The starting design is a 126-residue nanobody set against an acyl carrier protein from an unclassified Mesorhizobium. All structures and binding effects here are computed, not measured.

Target: MSSIERPVSPSGDVDAGRAGPKPAEIKDWITSYIARLLDLKPSTIGRTQTFDEIGLDSMMTIVMTEELGLWLGREIDPTSAYDHPTIERFSTHISTVQSC

Starting nanobody: QVQLVESGGGLVQPGGSLRLSCAASGSIGIVLYRGWYRQAPGKQRELVAHIGFVGFTNYADSVKGRFTISRDNAKNTVYLQMNSLKPEDTAVYYCNEKALVLLGSNPLNYRVEDSWGQGTQVTVSS

Numbering runs sequentially along each chain, not by an antibody scheme. The nanobody lies across a largely helical surface. In CDR1, Ile30 and Leu32 meet target Val63, and Tyr33 rests on target Leu70. In CDR2, Phe53, Val54 and Phe56 cover a patch formed by target Trp29, Tyr33, Arg36 and Leu37. In CDR3, Leu108 and Tyr110 lie against target Ile62 and Pro78, with Tyr110 also hydrogen bonding to target Glu66. This design is the current lead as the rounds begin.

## Round 1: positions 30 and 32

It would seem that changing isoleucine 30 to tryptophan and leucine 32 to methionine lowers predicted affinity. Both CDR1 positions keep their partners, and Trp30 adds target Met60. However, binder Phe53 leaves target Val63 and binder Val112 leaves target Glu66, so the extra bulk may disturb neighbouring packing.

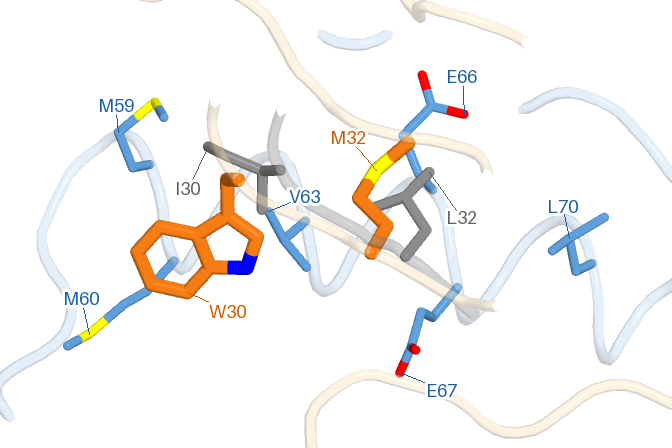
Isoleucine 30 to tryptophan and leucine 32 to methionine near target Met59, Met60, Val63 and Glu66, with old side chains gray, new ones orange and target residues blue. Here and below, any dashes link polar atoms that lie close in one sampled model; the text counts only contacts that most of the models share.

## Round 2: position 56

The sequence carrying phenylalanine 56 to proline is predicted to bind more loosely. The phenyl ring covers target Trp29, Ser32, Tyr33 and Arg36, whereas proline only grazes Trp29 and Arg36. The pose moves and binder Phe53 loses its packing too. Proline is probably too short, or too restrictive for the CDR2 backbone.

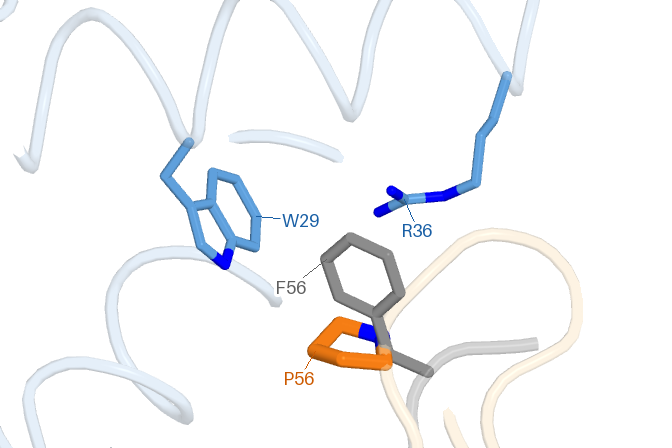
Phenylalanine 56 to proline beside target Trp29 and Arg36, with the old binder laid onto the new pose.

## Round 3: position 113

For glutamate 113 to leucine, the prediction is about level with the current lead. Neither side chain makes lasting contact with the target, which likely explains why removing this CDR3 charge matters so little. The replacement is not kept.

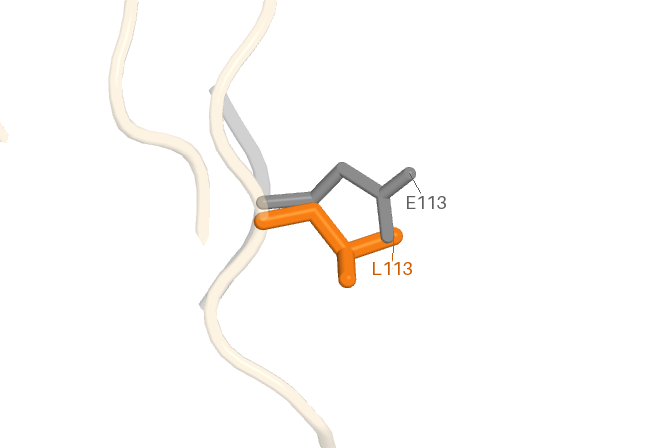
Glutamate 113 to leucine, with no target residue near enough to draw.

## Round 4: positions 98 and 112

Predicted affinity for the variant with lysine 98 to arginine and valine 112 to leucine stays roughly the same. The pose adjusts, and Arg98 gives up the lysine's contact with target Leu70, while Leu112 meets target Glu66 as valine does. The Leu70 contact from this position appears dispensable, but neither replacement is kept.

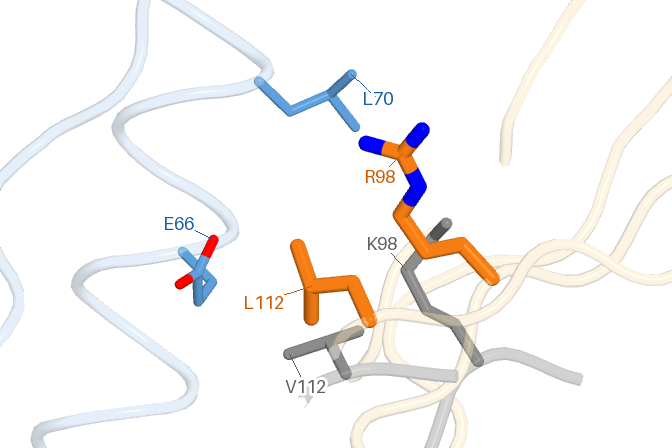
Lysine 98 to arginine and valine 112 to leucine, with target Glu66 and Leu70.

## Round 5: position 52

Changing glycine 52 to serine appears to reduce predicted affinity. Glycine only brushes target Glu67, while serine hydrogen bonds to it, and the pose moves. The new bond does not explain the decline; perhaps CDR2 needs glycine's small size or backbone freedom here.

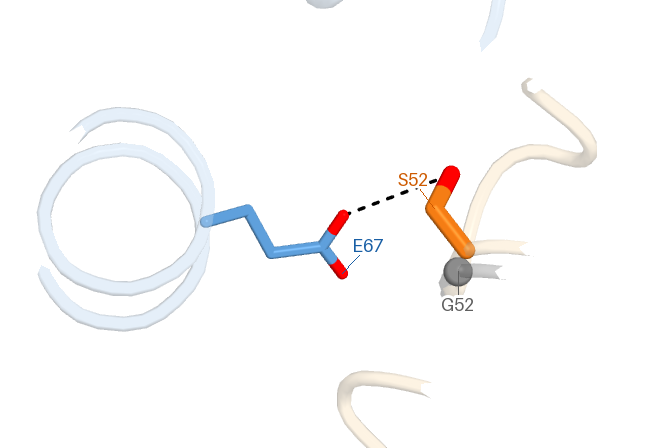
Glycine 52 to serine beside target Glu67.

## Round 6: positions 32 and 100

With leucine 32 to histidine and leucine 100 to methionine, the nanobody is expected to bind less tightly. Met100 settles onto target Met59, Ile62 and Val63, more than leucine manages. But His32 trades target Val63 and Glu66 for Glu67, and binder Val112 loses Glu66. Removing a nonpolar partner from Val63 may outweigh the gain.

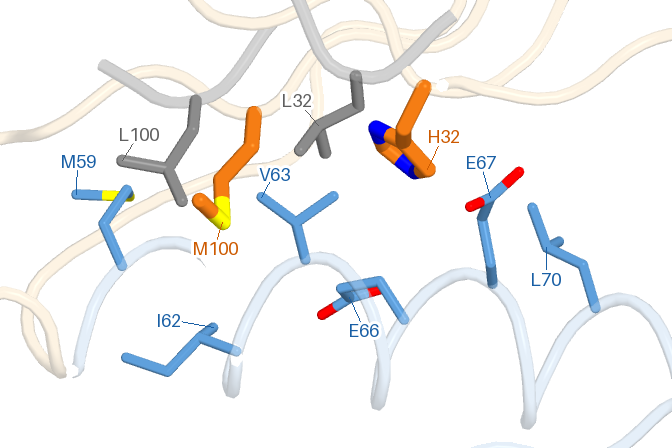
Leucine 32 to histidine and leucine 100 to methionine, with target Met59, Ile62, Val63, Glu66 and Glu67.

## Round 7: positions 52 and 53

For glycine 52 to glutamate with phenylalanine 53 to leucine, the prediction falls far below the current lead. Glu52 forms a salt bridge with target Arg6 but sits close to target Glu67, where like charges probably repel. Leu53 loses the ring's packing on target Leu37 and Val63 and the backbone hydrogen bond to Glu67. In the altered pose, binder Phe56 also leaves target Trp29 and Tyr33.

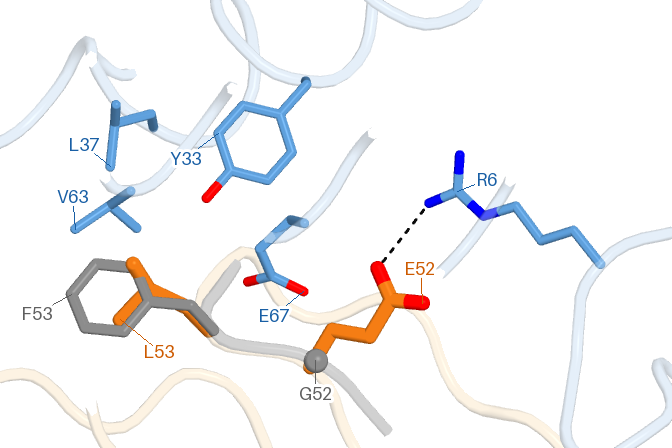
Glycine 52 to glutamate and phenylalanine 53 to leucine, with target Arg6, Leu37, Val63 and Glu67.

## Round 8: positions 54 and 108

Predicted affinity for the variant with valine 54 to methionine and leucine 108 to serine drops sharply, and no reliable pose emerges. Val54 normally fits against target Tyr33, Arg36 and Leu37, and Leu108 against target Ile62, Pro78 and Tyr82. Disturbing both patches at once may be too much.

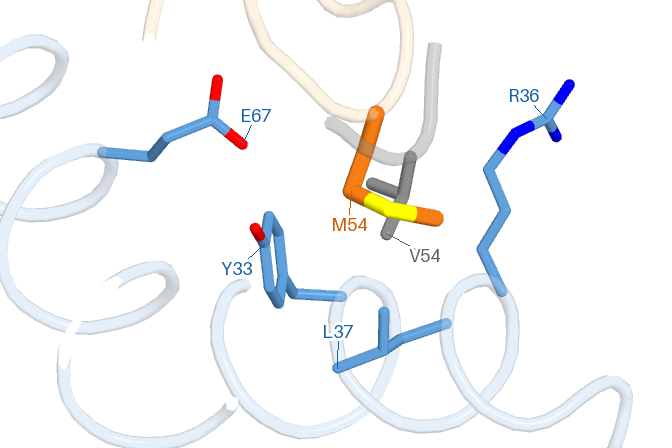
Valine 54 to methionine, with target Tyr33, Arg36, Leu37 and Glu67.

## Round 9: position 110

It would seem that tyrosine 110 to glycine weakens predicted binding. Tyrosine lies against target Ile62, Glu66 and Pro78 and hydrogen bonds to Glu66. Glycine does none of this, suggesting that the ring and hydroxyl suit this mixed nonpolar and acidic site.

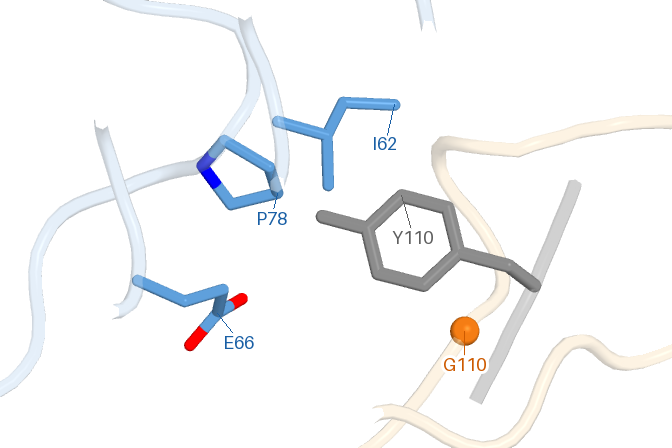
Tyrosine 110 to glycine, with target Ile62, Glu66 and Pro78.

## Round 10: positions 100 and 108

The sequence containing leucine 100 to arginine and leucine 108 to phenylalanine is predicted to bind far more loosely, and cannot be placed with confidence. Leu100 sits at the edge of target Ile62, Val63 and Glu66, where a long charged side chain may fit poorly. The larger ring at 108 could also contribute.

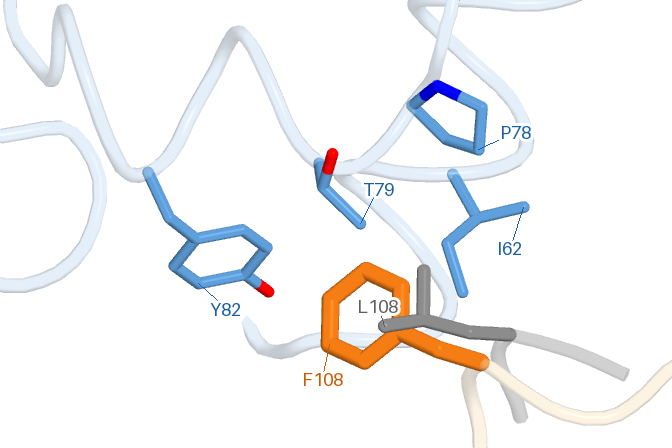
Leucine 108 to phenylalanine, with target Ile62, Pro78, Thr79 and Tyr82.

## Round 11: positions 54 and 58

For valine 54 to isoleucine with asparagine 58 to tryptophan, the prediction slips below the current lead. Ile54 keeps valine's packing partners but loses the backbone hydrogen bond to target Arg36. Trp58 finds no stable partner, where asparagine skims target Trp71. The pose moves and binder Phe56 leaves target Trp29, so added bulk may unseat CDR2.

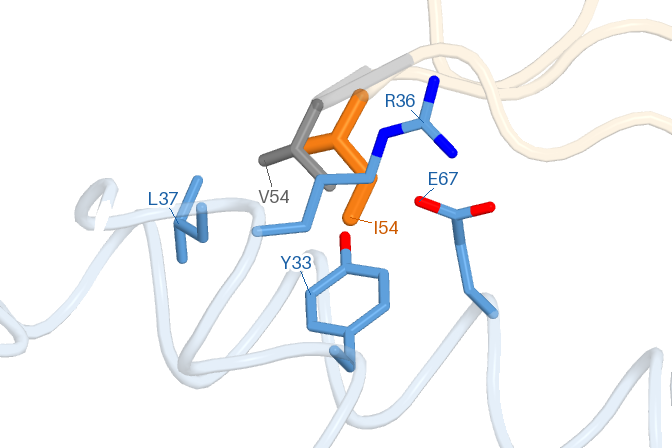
Valine 54 to isoleucine, with target Tyr33, Arg36 and Leu37.

## Round 12: positions 55 and 98

Predicted affinity for the variant with glycine 55 to valine and lysine 98 to arginine falls steeply, leaving no dependable pose. Arg98 is tolerated in round 4, so suspicion falls on Val55, though it is not tested alone. Glycine lies just off target Arg36 and may permit a backbone shape that valine resists.

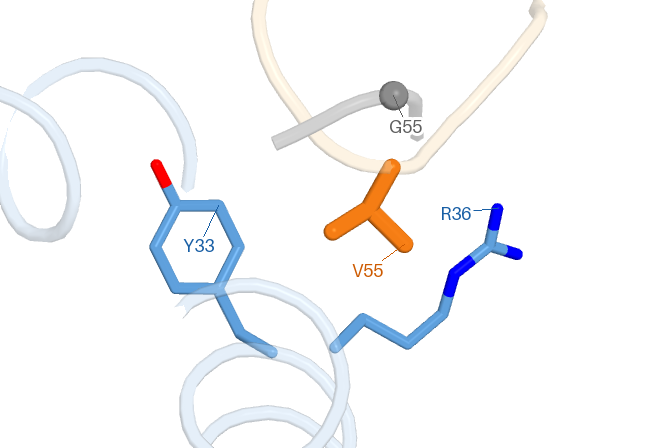
Glycine 55 to valine near target Tyr33 and Arg36.

## Round 13: position 110

Changing tyrosine 110 to leucine appears to lower predicted affinity greatly. Leucine only grazes target Ile62, losing Pro78 and the Glu66 hydrogen bond. The pose moves, pulling binder Leu32 off target Val63 and Glu66, and binder Leu102 off target Met59. That wider disruption may be why leucine fares worse than glycine.

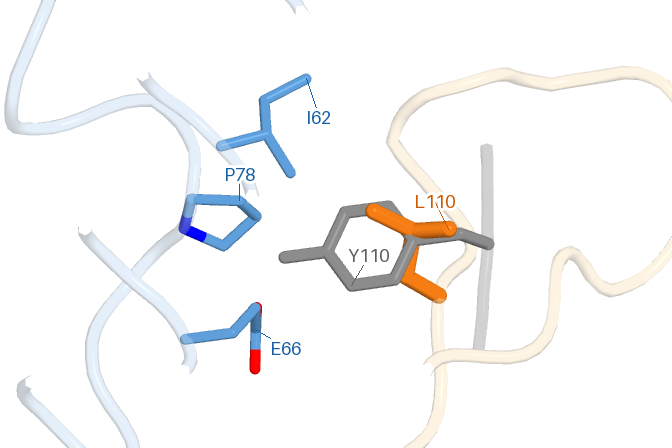
Tyrosine 110 to leucine, with target Ile62, Glu66 and Pro78.

## Round 14: positions 100 and 110

With leucine 100 to asparagine and tyrosine 110 to leucine, the nanobody is expected to bind much less tightly. No trustworthy pose remains to inspect. Leu110 is already very costly alone, and a polar residue near target Ile62 and Val63 evidently does not rescue it.

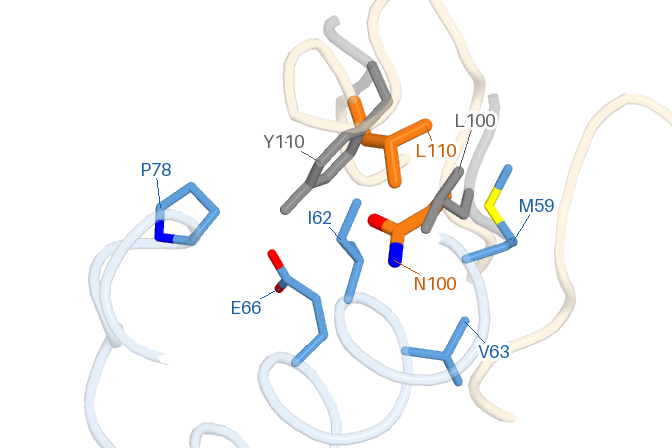
Leucine 100 to asparagine and tyrosine 110 to leucine, with target Ile62, Val63, Glu66 and Pro78.

## Round 15: positions 108 and 111

For leucine 108 to tyrosine with arginine 111 to lysine, the prediction rises above the current lead, and both are carried forward. Tyr108 keeps target Ile62 and Pro78 and exchanges Tyr82 for Thr79, while the pose adjusts and binder Val112 leaves target Glu66. Aromatic rings stack well on proline, and neither residue at 111 holds the target, so tyrosine is the likelier contributor, though it is not isolated.

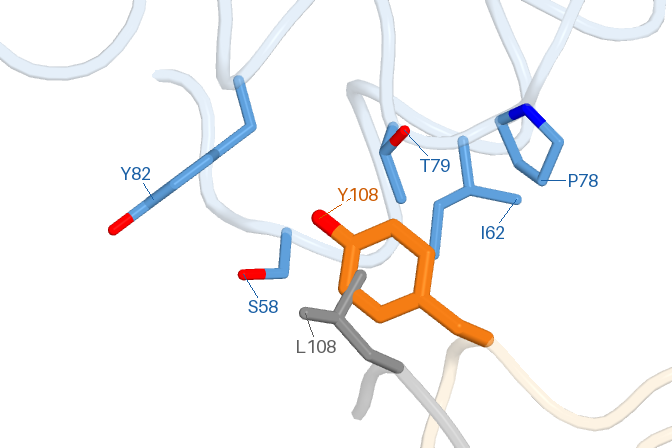
Leucine 108 to tyrosine, with target Ile62, Pro78, Thr79 and Tyr82.

## Round 16: positions 57 and 108

Predicted affinity for the variant with threonine 57 to alanine and tyrosine 108 to isoleucine goes down. Ala57 gains a backbone hydrogen bond to target Val8, where threonine has no lasting contact. Ile108 holds target Pro78 and Thr79 but loses Ile62, perhaps for lack of reach. The pose also changes, breaking a backbone hydrogen bond from binder Gly55 to target Arg36.

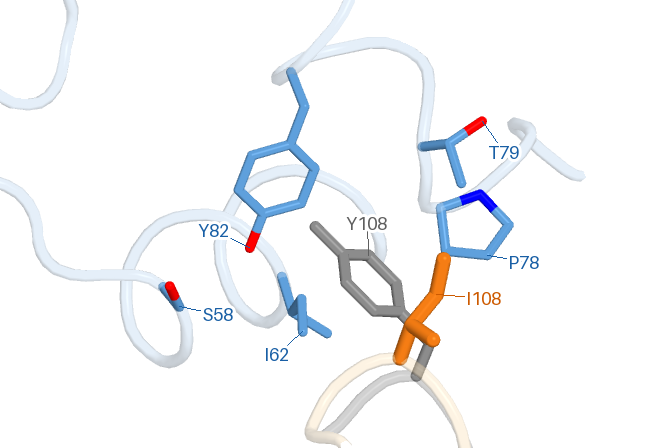
Tyrosine 108 to isoleucine, with target Ile62, Pro78 and Thr79.

## Round 17: position 53

It would seem that phenylalanine 53 to serine raises predicted affinity, and this becomes the current lead. Serine gives up packing on target Leu37 and Val63 but hydrogen bonds to target Tyr33 and Glu67, keeping the backbone bond to Glu67. The pose shifts and binder Gly55 loses its bond to target Arg36. Satisfying these polar groups is apparently worth more than the ring's nonpolar contact.

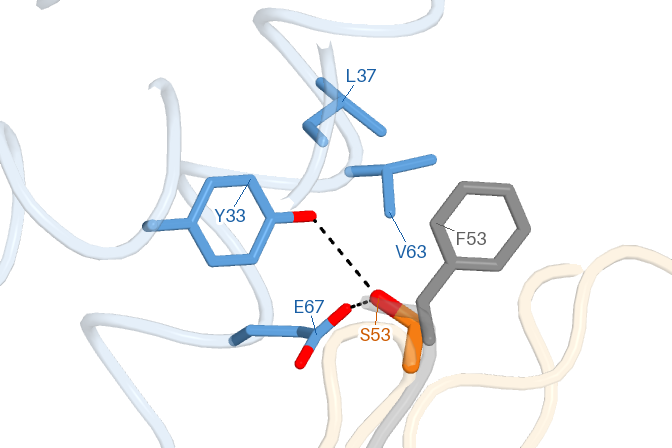
Phenylalanine 53 to serine, with target Tyr33, Leu37, Val63 and Glu67.

## Round 18: positions 33 and 56

The sequence containing tyrosine 33 to alanine and phenylalanine 56 to leucine is predicted to bind more tightly, and both are kept. Binder Ala33 only brushes target Leu70, losing tyrosine's packing and its hydrogen bond to the target Glu67 backbone. Leu56 retains target Trp29, Tyr33 and Arg36 but releases Ser32. In the new pose, binder His50 reaches target Leu70 and binder Asn58 reaches target Trp71. Smaller side chains may let that face settle closer, though neither replacement can be credited alone.

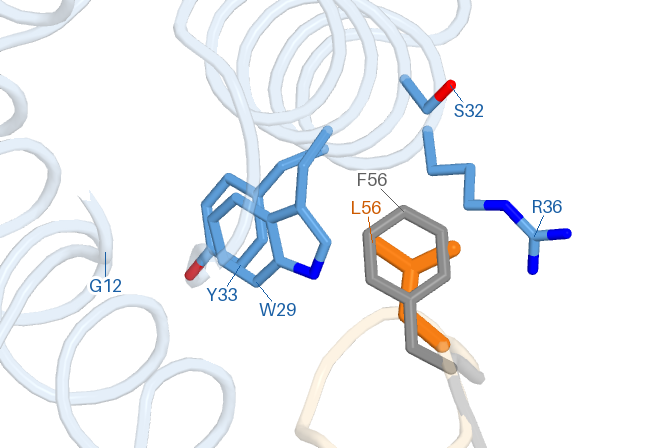
Phenylalanine 56 to leucine, with target Trp29, Ser32, Tyr33 and Arg36.

## What this target favors

The round 18 design is the best overall, with a confidently modelled interface and far better predicted binding than the start. Its replacements are Ala33, Ser53, Leu56, Tyr108 and Lys111.

Final nanobody: QVQLVESGGGLVQPGGSLRLSCAASGSIGIVLARGWYRQAPGKQRELVAHIGSVGLTNYADSVKGRFTISRDNAKNTVYLQMNSLKPEDTAVYYCNEKALVLLGSNPYNYKVEDSWGQGTQVTVSS

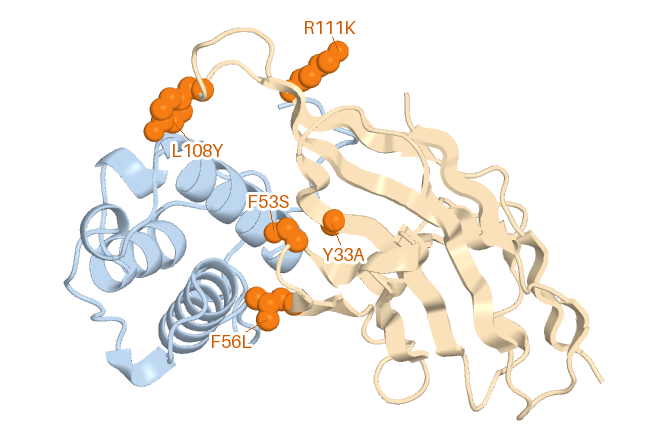
The final complex, with the target pale blue, the binder pale orange and the side chains that differ from the start as orange spheres.

In CDR3, the predictions favor tyrosine at 110, to cover target Ile62 and Pro78 while hydrogen bonding to Glu66, and probably at 108, to span target Ile62, Pro78 and Thr79. Aliphatic residues at binder 30, 32 and 102 suit target Met59 and Val63.

In CDR2, they favor a small hydroxyl side chain at 53 for target Tyr33 and Glu67, a compact valine at 54, and a nonpolar residue at 56 long enough to cover target Trp29, Tyr33 and Arg36. Alanine at binder 33, paired with Leu56, is favored in a pose where binder His50 and Asn58 meet target Leu70 and Trp71.

The predictions argue against replacing Tyr110 or Gly52 and against proline at 56. On the weaker evidence of paired replacements, they also discourage replacing Gly55, placing an acid near target Glu67, and adding bulk at 30, 54 or 58.